The target was translation initiation factor 2 from Eubacteriales, possibly a single domain of it: MEKFENMTKQELEMKLQELKDLHEEVLEEREMILGQRNVHLSSRLVTKYAKEIAEIEANIAFVEALIAQRDR

The starting design was a 93-residue minibinder: HPPPPPNEKKQELLFQAMLALRKLRKAIRLMKKLKKQGDKSSQRSFMKLAFIAMALIRAIKELAKFLGPDERRKIEKIIQKAKRKFRKLIASQ

Folding the sequences together gives this model.
């Protein structure tokens, strides 16, 4: 569990960029693995990417909310 | 037991290539952090990670030879991005 609440605005902005880069990387990986033609994929692998992507997206939203809060 | 069908072998090789790519990207991120720190311990760790990154690049390229042309093309594009980042980190060290 990451603790974003104690970060400065600058630290949050750096973390946001890290999360966005990670998000793009995992989406690329998912496309490569799940986008294979004529291949049956395990439900475990589909679920793995869904969970990982959902977690990254939730962290992005939380960090964005904290940055917006700091601007008030 | 007989060897797995070609599609299952290709799927496993693609999975191994993507795991190696994830490790390569992580190594490059760590190299960036260590470069900012700059102390002697960080410099030693930077160089160890540089060797690991070079080995991962070679391993991914070898795995890619056994993949379909679409997968190989996509992986090479990602590898070229990683190599540019790697070269920038090495050039300023």
């Amino acid at each position: 569990m990451e603790k974003f609440e104690n970060m400065t605005k600058q630290e949050l902005e750096m973390k946001l960029q890290e999360l966005k880069d990670l998000h793009e990387e995992v989406l690329e990986e998912r496309e490569m693995i799940l986008g294979q033609r004529n291949v049956h994929l395990s439900s475990r692998l589909v679920t793995k990417y869904a969970k990982e992507i959902a977690e990254i997206e939730a962290n992005i939203a939380f960090v964005e909310a904290l940055i917006a809060q700091r601007d008030r | 037991h007989p060897p797995p069908p070609p599609n299952e072998k290709k799927q496993e090789l693609l999975f191994q290539a993507m795991l190696a790519l994830r490790k390569l990207r992580k190594a490059i991120r760590l190299m960036k952090k260590l470069k900012k720190q700059g102390d002697k311990s960080s410099q030693r760790s930077f160089m160890k990670l540089a060797f690991i990154a070079m080995a991962l690049i070679r391993a991914i390229k070898e795995l890619a030879k056994f993949l379909g042309p679409d997968e190989r093309r996509k992986i090479e594009k990602i590898i070229q991005k990683a190599k540019r980042k790697f070269r920038k980190l090495i050039a300023s060290q």

The site combined a helical face rich in glutamates (target Glu18, Glu25, Glu28, Glu29 and Glu52), a hydrophobic patch (target Met32, Ile33 and Leu45) and a loop running from target Gln36 to Leu41. The binder met it with helices 1 and 3. All structures and binding effects here were computed by a model, not measured.

## Mutant 1: Met54Tyr

Binder Met54, in helix 2, had no steady contact with the target. Once Met54Tyr was introduced, the binder was predicted to be neither tighter nor weaker. The tyrosine made no steady contact either, which probably explains the indifference.

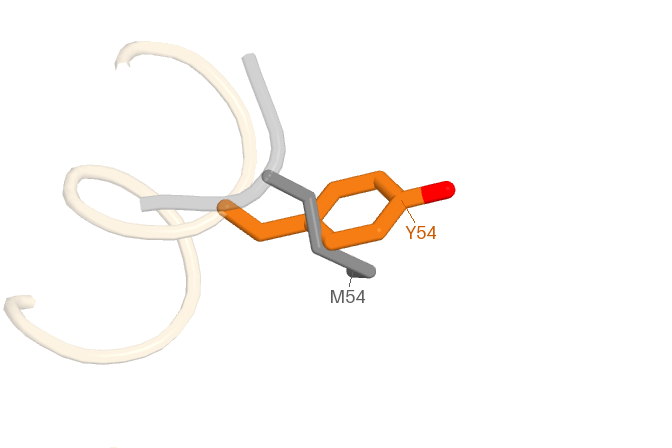
Met54Tyr, with no target residue near enough to draw; close-ups show the old side chain in gray, the new in orange and target residues in blue. Only one of the repeated predictions is pictured each time, with dashes for its possible hydrogen bonds; a bond that most other predictions lack is treated as absent in the text.

## Mutant 2: Arg22Trp and Lys33Met

In binder helix 1, Arg22 formed salt bridges with target Glu29 and Glu52, despite lying near target Lys48, and Lys33 paired with target Glu18. The two mutations were expected to lower affinity. The model could not place this mutant reliably. Both removed positive charges facing acidic residues, a plausible shared cause.

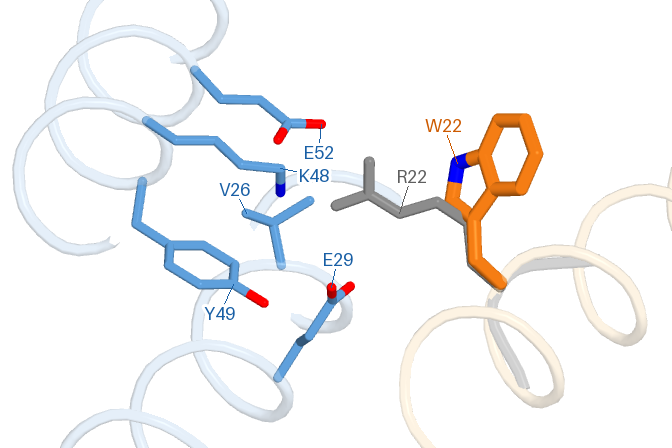
Arg22Trp, overlaid on the earlier pose, near target Glu29, Lys48 and Glu52.

## Mutant 3: Arg25Gln, Lys77Arg and Arg87Asp

Binder Arg25, in helix 1, lay against target Glu25 and paired with target Glu28; Lys77 and Arg87, in helix 3, had no steady partners. Introduced into the running best, the mutations produced no net change in predicted binding. Gln25 kept the packing without the salt bridge, which therefore seemed dispensable. New contacts elsewhere, including a hydrogen bond from binder Gln11 to target Gln36, may have compensated.

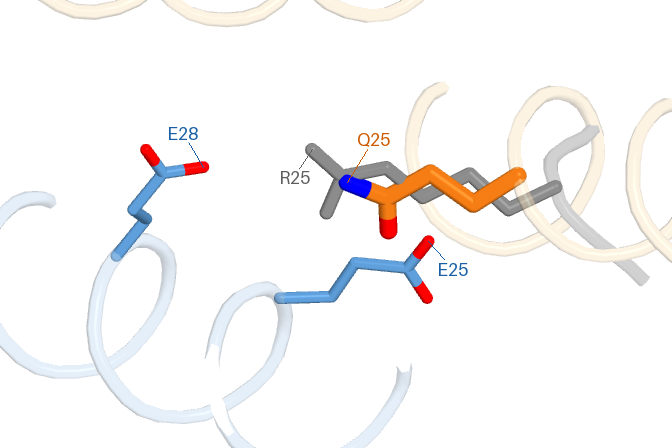
Arg25Gln beside target Glu25 and Glu28.

## Mutant 4: Arg25Ile

This mutation changed only Arg25, the binder residue facing target Glu25 and Glu28. Compared with the running best, the mutant showed a large loss of predicted affinity. Its placement was uncertain. Since glutamine had been tolerated, lost charge seemed an incomplete explanation: a branched, nonpolar side chain probably suited these carboxylates less than a flexible, polar one.

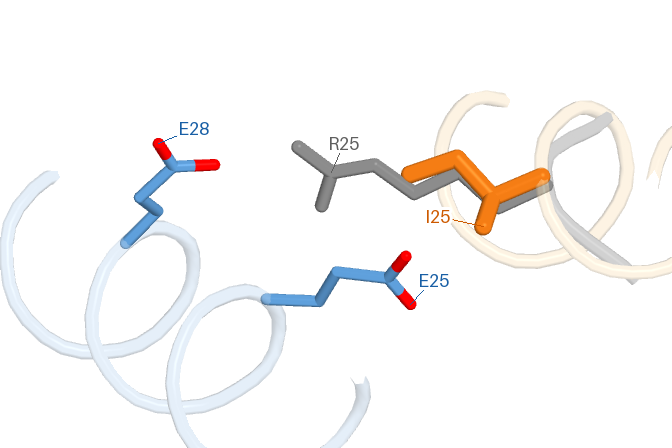
Arg25Ile, overlaid on the earlier pose, with target Glu25 and Glu28.

## Mutant 5: Leu14Phe and Arg25Val

Binder Leu14, in helix 1, rested on target Met32, Ile33 and Gln36, while Arg25 faced the glutamates. With both replaced, the binder became much weaker in the model. No dependable pose emerged. Valine resembles isoleucine and might have explained the loss alone, leaving the effect of Phe14 unresolved.

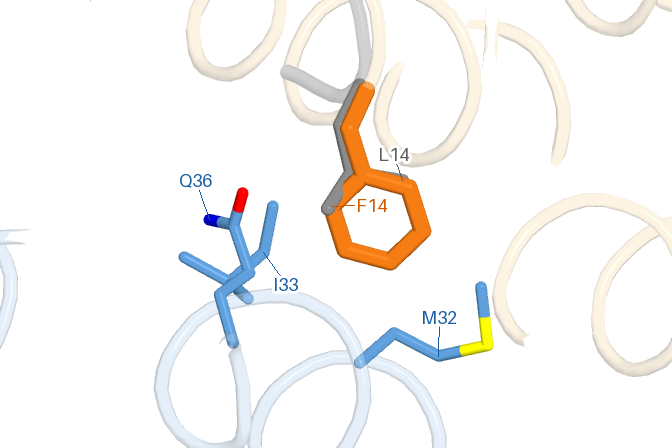
Leu14Phe, overlaid on the earlier pose, with target Met32, Ile33 and Gln36.

## Mutant 6: Leu14Tyr and Arg29Tyr

Binder Leu14 sat on the hydrophobic patch, and Arg29, further along helix 1, paired with target Glu25. The two tyrosines were expected to lower affinity. The pose was again uncertain. A ring may have crowded position 14, but the effect could not be separated from the change at 29.

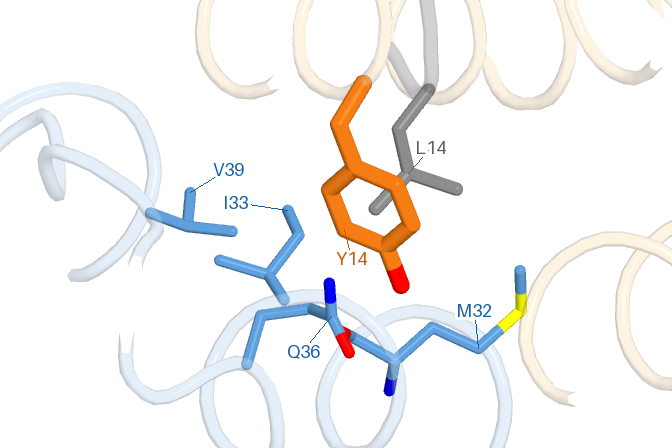
Leu14Tyr near target Met32, Ile33, Gln36 and Val39.

## Mutant 7: Arg22Gln, Arg29His and Lys74Arg

Binder Arg22 and Arg29 paired with target glutamates, and Lys74, in helix 3, leaned on target Met32. Introduced together, the mutations produced a predicted loss in binding. No reliable structure showed why, though glutamine and largely neutral histidine would both be poor salt-bridge partners.

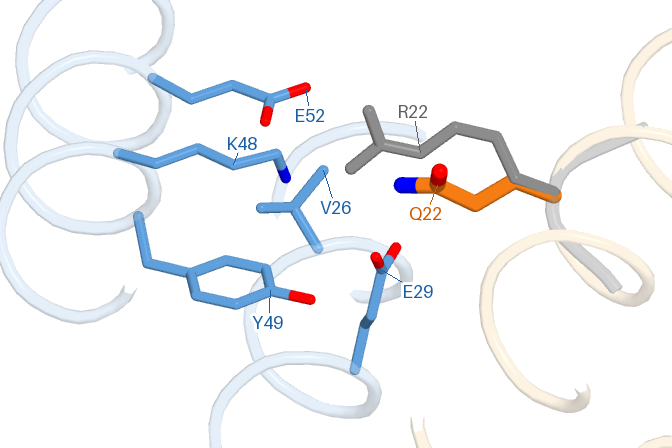
Arg22Gln, overlaid on the earlier pose, near target Glu29, Lys48 and Glu52.

## Mutant 8: Phe15Lys and Leu34Ala

In binder helix 1, Phe15 touched target Leu45, and Leu34 had no steady partner. Against the running best, this mutant showed no change in predicted affinity. Lys15 only grazed target Ile33 and Leu45, and Ala34 stayed out of contact, suggesting that the ring had contributed little.

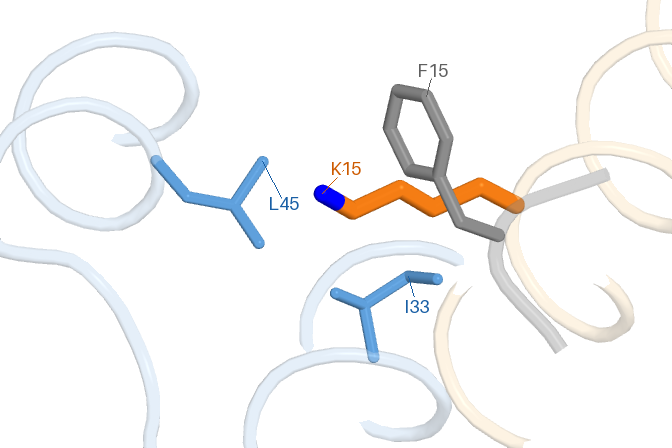
Phe15Lys beside target Ile33 and Leu45.

## Mutant 9: Met18Gly, Arg25Tyr and Arg29Met

Binder Met18, in helix 1, covered target Glu29, Met32 and Ile33, while Arg25 and Arg29 formed salt bridges. Once all three were mutated, the binder was predicted to be far weaker. It had no trustworthy pose. Glycine removes packing and destabilizes helices, but the loss of a flexible polar residue at 25 could also have been responsible.

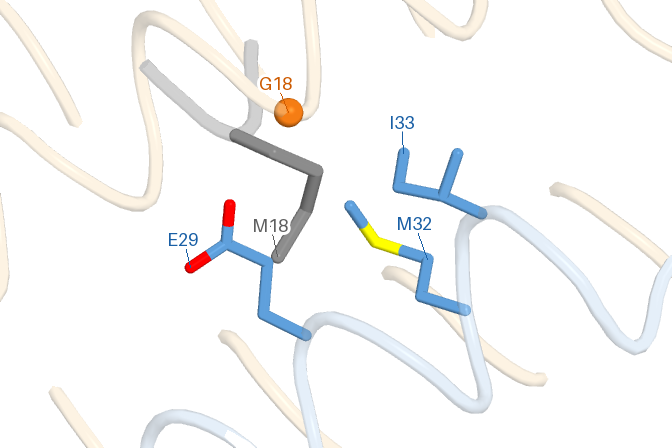
Met18Gly near target Glu29, Met32 and Ile33.

## Mutant 10: Gln11Tyr, Arg22Tyr and Lys81His

Binder Gln11, early in helix 1, touched target Val39; Arg22 bridged target Glu29 and Glu52; and Lys81, in helix 3, paired with target Glu28. The mutations were expected to lower affinity sharply. The model found no convincing placement. Every mutant lacking Arg22 had now fared worse, pointing to its salt bridges, although it was never changed alone.

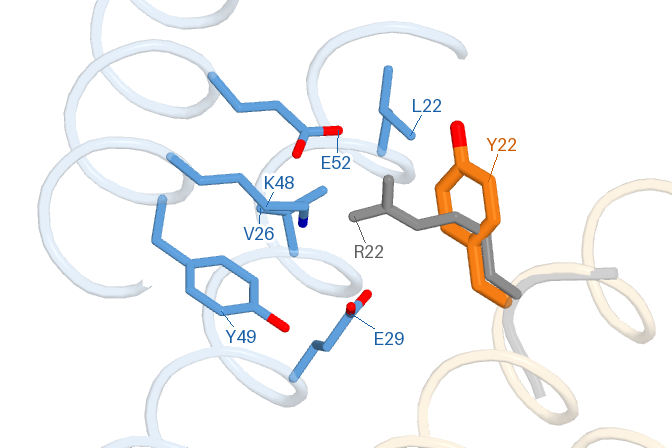
Arg22Tyr, overlaid on the earlier pose, near target Glu29, Lys48, Tyr49 and Glu52.

## Mutant 11: Gln11Leu, Arg29Val and Ile75Leu

Binder Gln11 touched target Val39, Arg29 paired with target Glu25, and Ile75, in helix 3, lay on target Met32. Introduced into the running best, these mutations produced a predicted gain in binding and were carried forward.

Leu11 nestled against target Gln36, Val39 and Leu41, whereas Val29 and Leu75 made only glancing contacts. Binder Arg25 took over the salt bridge to target Glu25, and binder Glu71 gained a hydrogen bond to target Gln36. Hydrophobic packing on the loop was a plausible source of the gain, though it was not isolated.

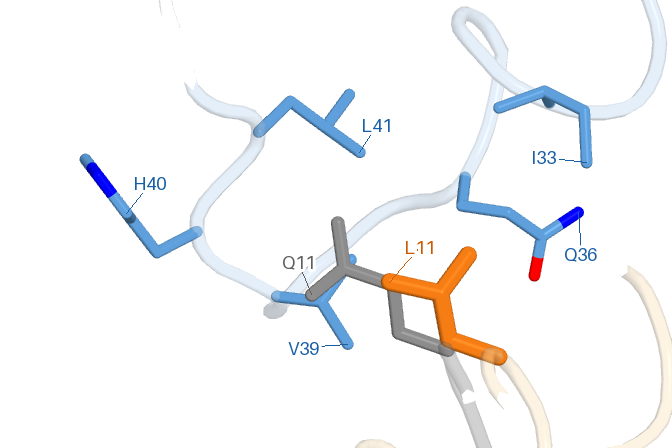
Gln11Leu among target Ile33, Gln36, Val39 and Leu41.

## Mutant 12: Phe15Leu

Binder Phe15 now touched both target Ile33 and Leu45. Compared with the running best, the binder carrying Phe15Leu showed a gain in predicted affinity, and the mutation was kept. Leu15 retained only the contact with target Ile33, so contacts alone did not explain the gain. A compact aliphatic group may have fitted better than either a ring or a lysine.

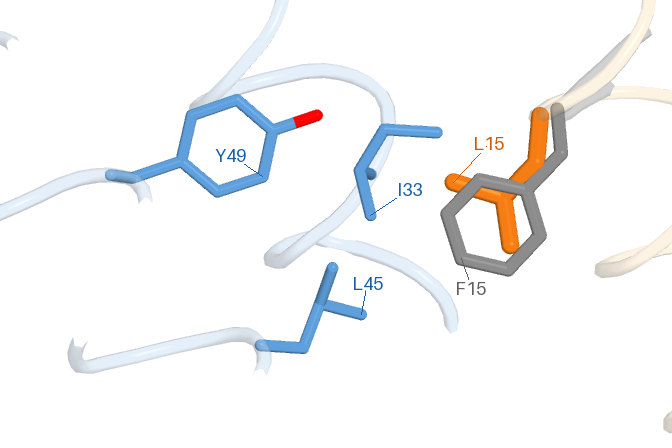
Phe15Leu with target Ile33, Leu45 and Tyr49.

## Mutant 13: Leu14Met

Binder Leu14 still rested on target Met32, Ile33 and Gln36. Once Leu14Met was introduced, the binder became weaker in the model. Met14 kept the hydrophobic contacts, and binder Ile78 reached target Met32, but both Met14 and binder Glu71 lost touch with target Gln36. Leucine's particular shape seemed to matter, consistent with the earlier aromatic mutants.

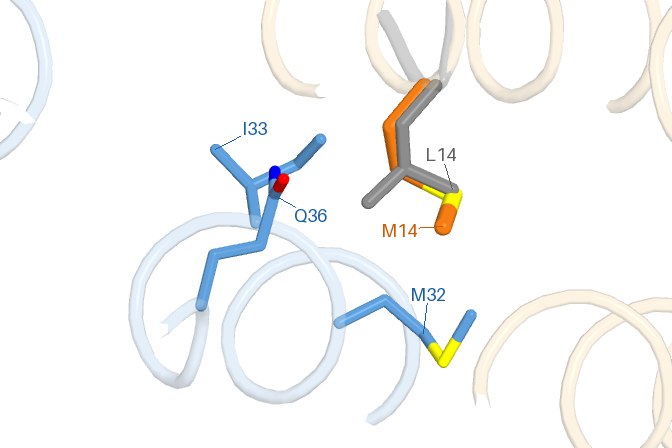
Leu14Met beside target Met32, Ile33 and Gln36.

## Mutant 14: Met18Phe and Glu71Asp

Binder Met18 covered target Glu29, Met32 and Ile33, and Glu71, in helix 3, touched and hydrogen-bonded to target Gln36. The mutations were expected to raise affinity and joined the running best. Phe18 covered the same residues, and Asp71 preserved the hydrogen bond. Binder Leu11 reached target Ile33, while binder Arg25 traded its salt bridge to target Glu28 for packing on target Leu22. The broad ring may have filled the patch better, although Asp71 could have contributed.

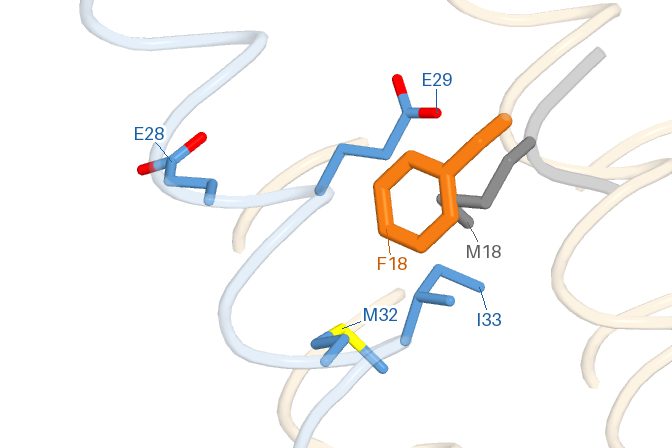
Met18Phe with target Glu29, Met32 and Ile33.

## Mutant 15: Asn7Arg, Lys33Arg and Lys74Arg

Binder Asn7, in the loop before helix 1, touched target Asn38; Lys33 by now only brushed target Glu18; and Lys74 lay on target Met32. Together, the arginines produced no net change in predicted binding and were not kept. Arg7 also reached target Val39, and Arg74 stayed on target Met32. Arg33 paired with target Glu18 but approached target Lys15, so repulsion may have offset attraction.

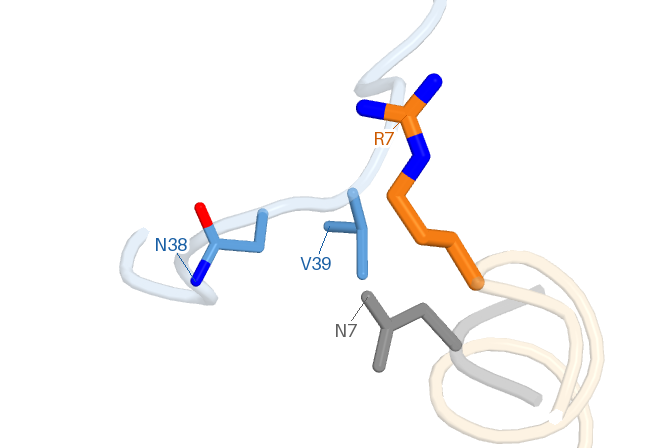
Asn7Arg near target Asn38 and Val39, with the old binder overlaid on the new pose.

## Mutant 16: Phe18Val and Ala20Leu

Binder Phe18 spanned target Glu29, Met32 and Ile33, while Ala20, also in helix 1, had no steady partner. Relative to the running best, this mutant showed a loss of predicted affinity. Val18 no longer reached target Met32, and Leu20 stayed out of contact. Helix 3 gained some packing, but position 18 apparently needed more bulk, as the glycine mutant had also hinted.

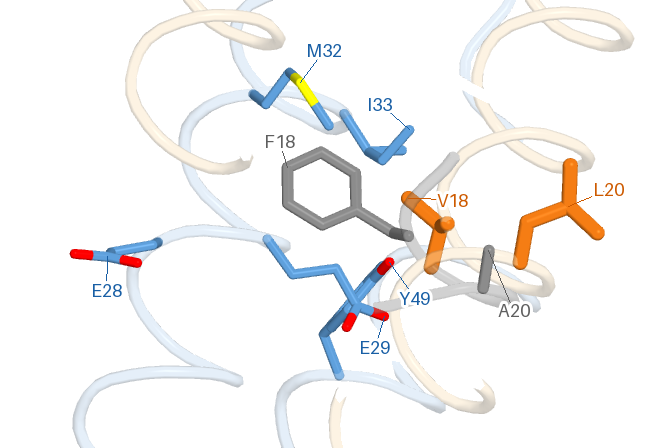
Phe18Val and Ala20Leu, with target Glu29, Met32 and Ile33.

## Mutant 17: Glu8Gln, Val29Arg and Lys74Arg

Binder Glu8, near the start of helix 1, only skimmed target Asn38, Val39 and His40; Val29 touched target Glu18; and Lys74 lay on target Met32. Once these mutations were introduced, the binder was predicted to be tighter, and they were kept.

Gln8 rested on target His40 and hydrogen-bonded to its backbone, while binder Asn7 bonded to the backbone of target Arg37 and Asn38. Arg29 regained its salt bridge to target Glu25, although binder Lys85 lost one to target Asp21. Arg74 kept its predecessor's contact, so the loop bonds and the restored charge seemed the likelier contributors.

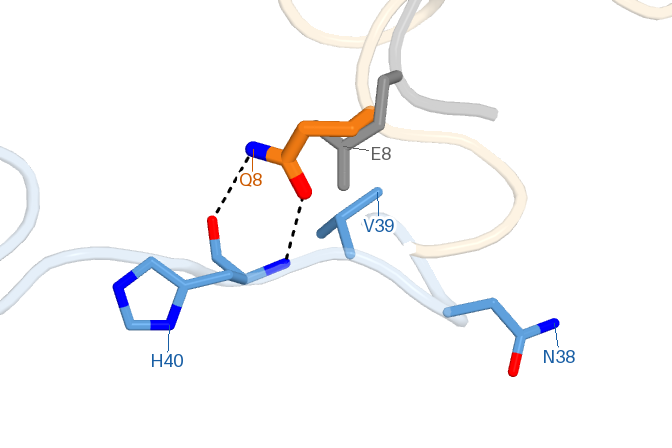
Glu8Gln beside target Asn38, Val39 and His40.

## What this target wants from a binder

Mutant 17 was the best overall, with a confidently modelled interface and far better predicted binding than the start: HPPPPPNQKKLELLLQAFLALRKLRKAIRLMKKLKKQGDKSSQRSFMKLAFIAMALIRAIKELAKFLGPDDRRRLEKIIQKAKRKFRKLIASQ

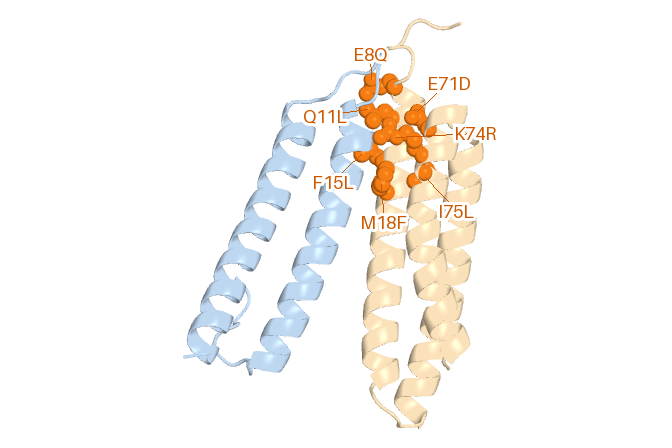
The final complex, with the target pale blue, the binder pale orange and side chains that differ from the start as orange spheres.

The predictions favored a hydrophobic stripe along binder helix 1: leucines at 11, 14 and 15 and a bulky phenylalanine at 18, covering target Met32, Ile33 and the neighbouring loop. Beside it, they favored arginine at 22 for target Glu29 and Glu52, and a flexible polar residue at 25. Position 29 accepted valine, though the best design paired an arginine there with target Glu25.

At the edges, the favored design used the amides of binder Asn7 and Gln8 along the target loop's backbone. From helix 3, Asp71 bonded to target Gln36, Arg74 lay on target Met32 and Lys81 paired with target Glu28.

The predictions argued most directly against isoleucine at 25 and methionine at 14. Combined mutations also cautioned against other hydrophobic residues at 25, rings at 14, small side chains at 18 and removing Arg22.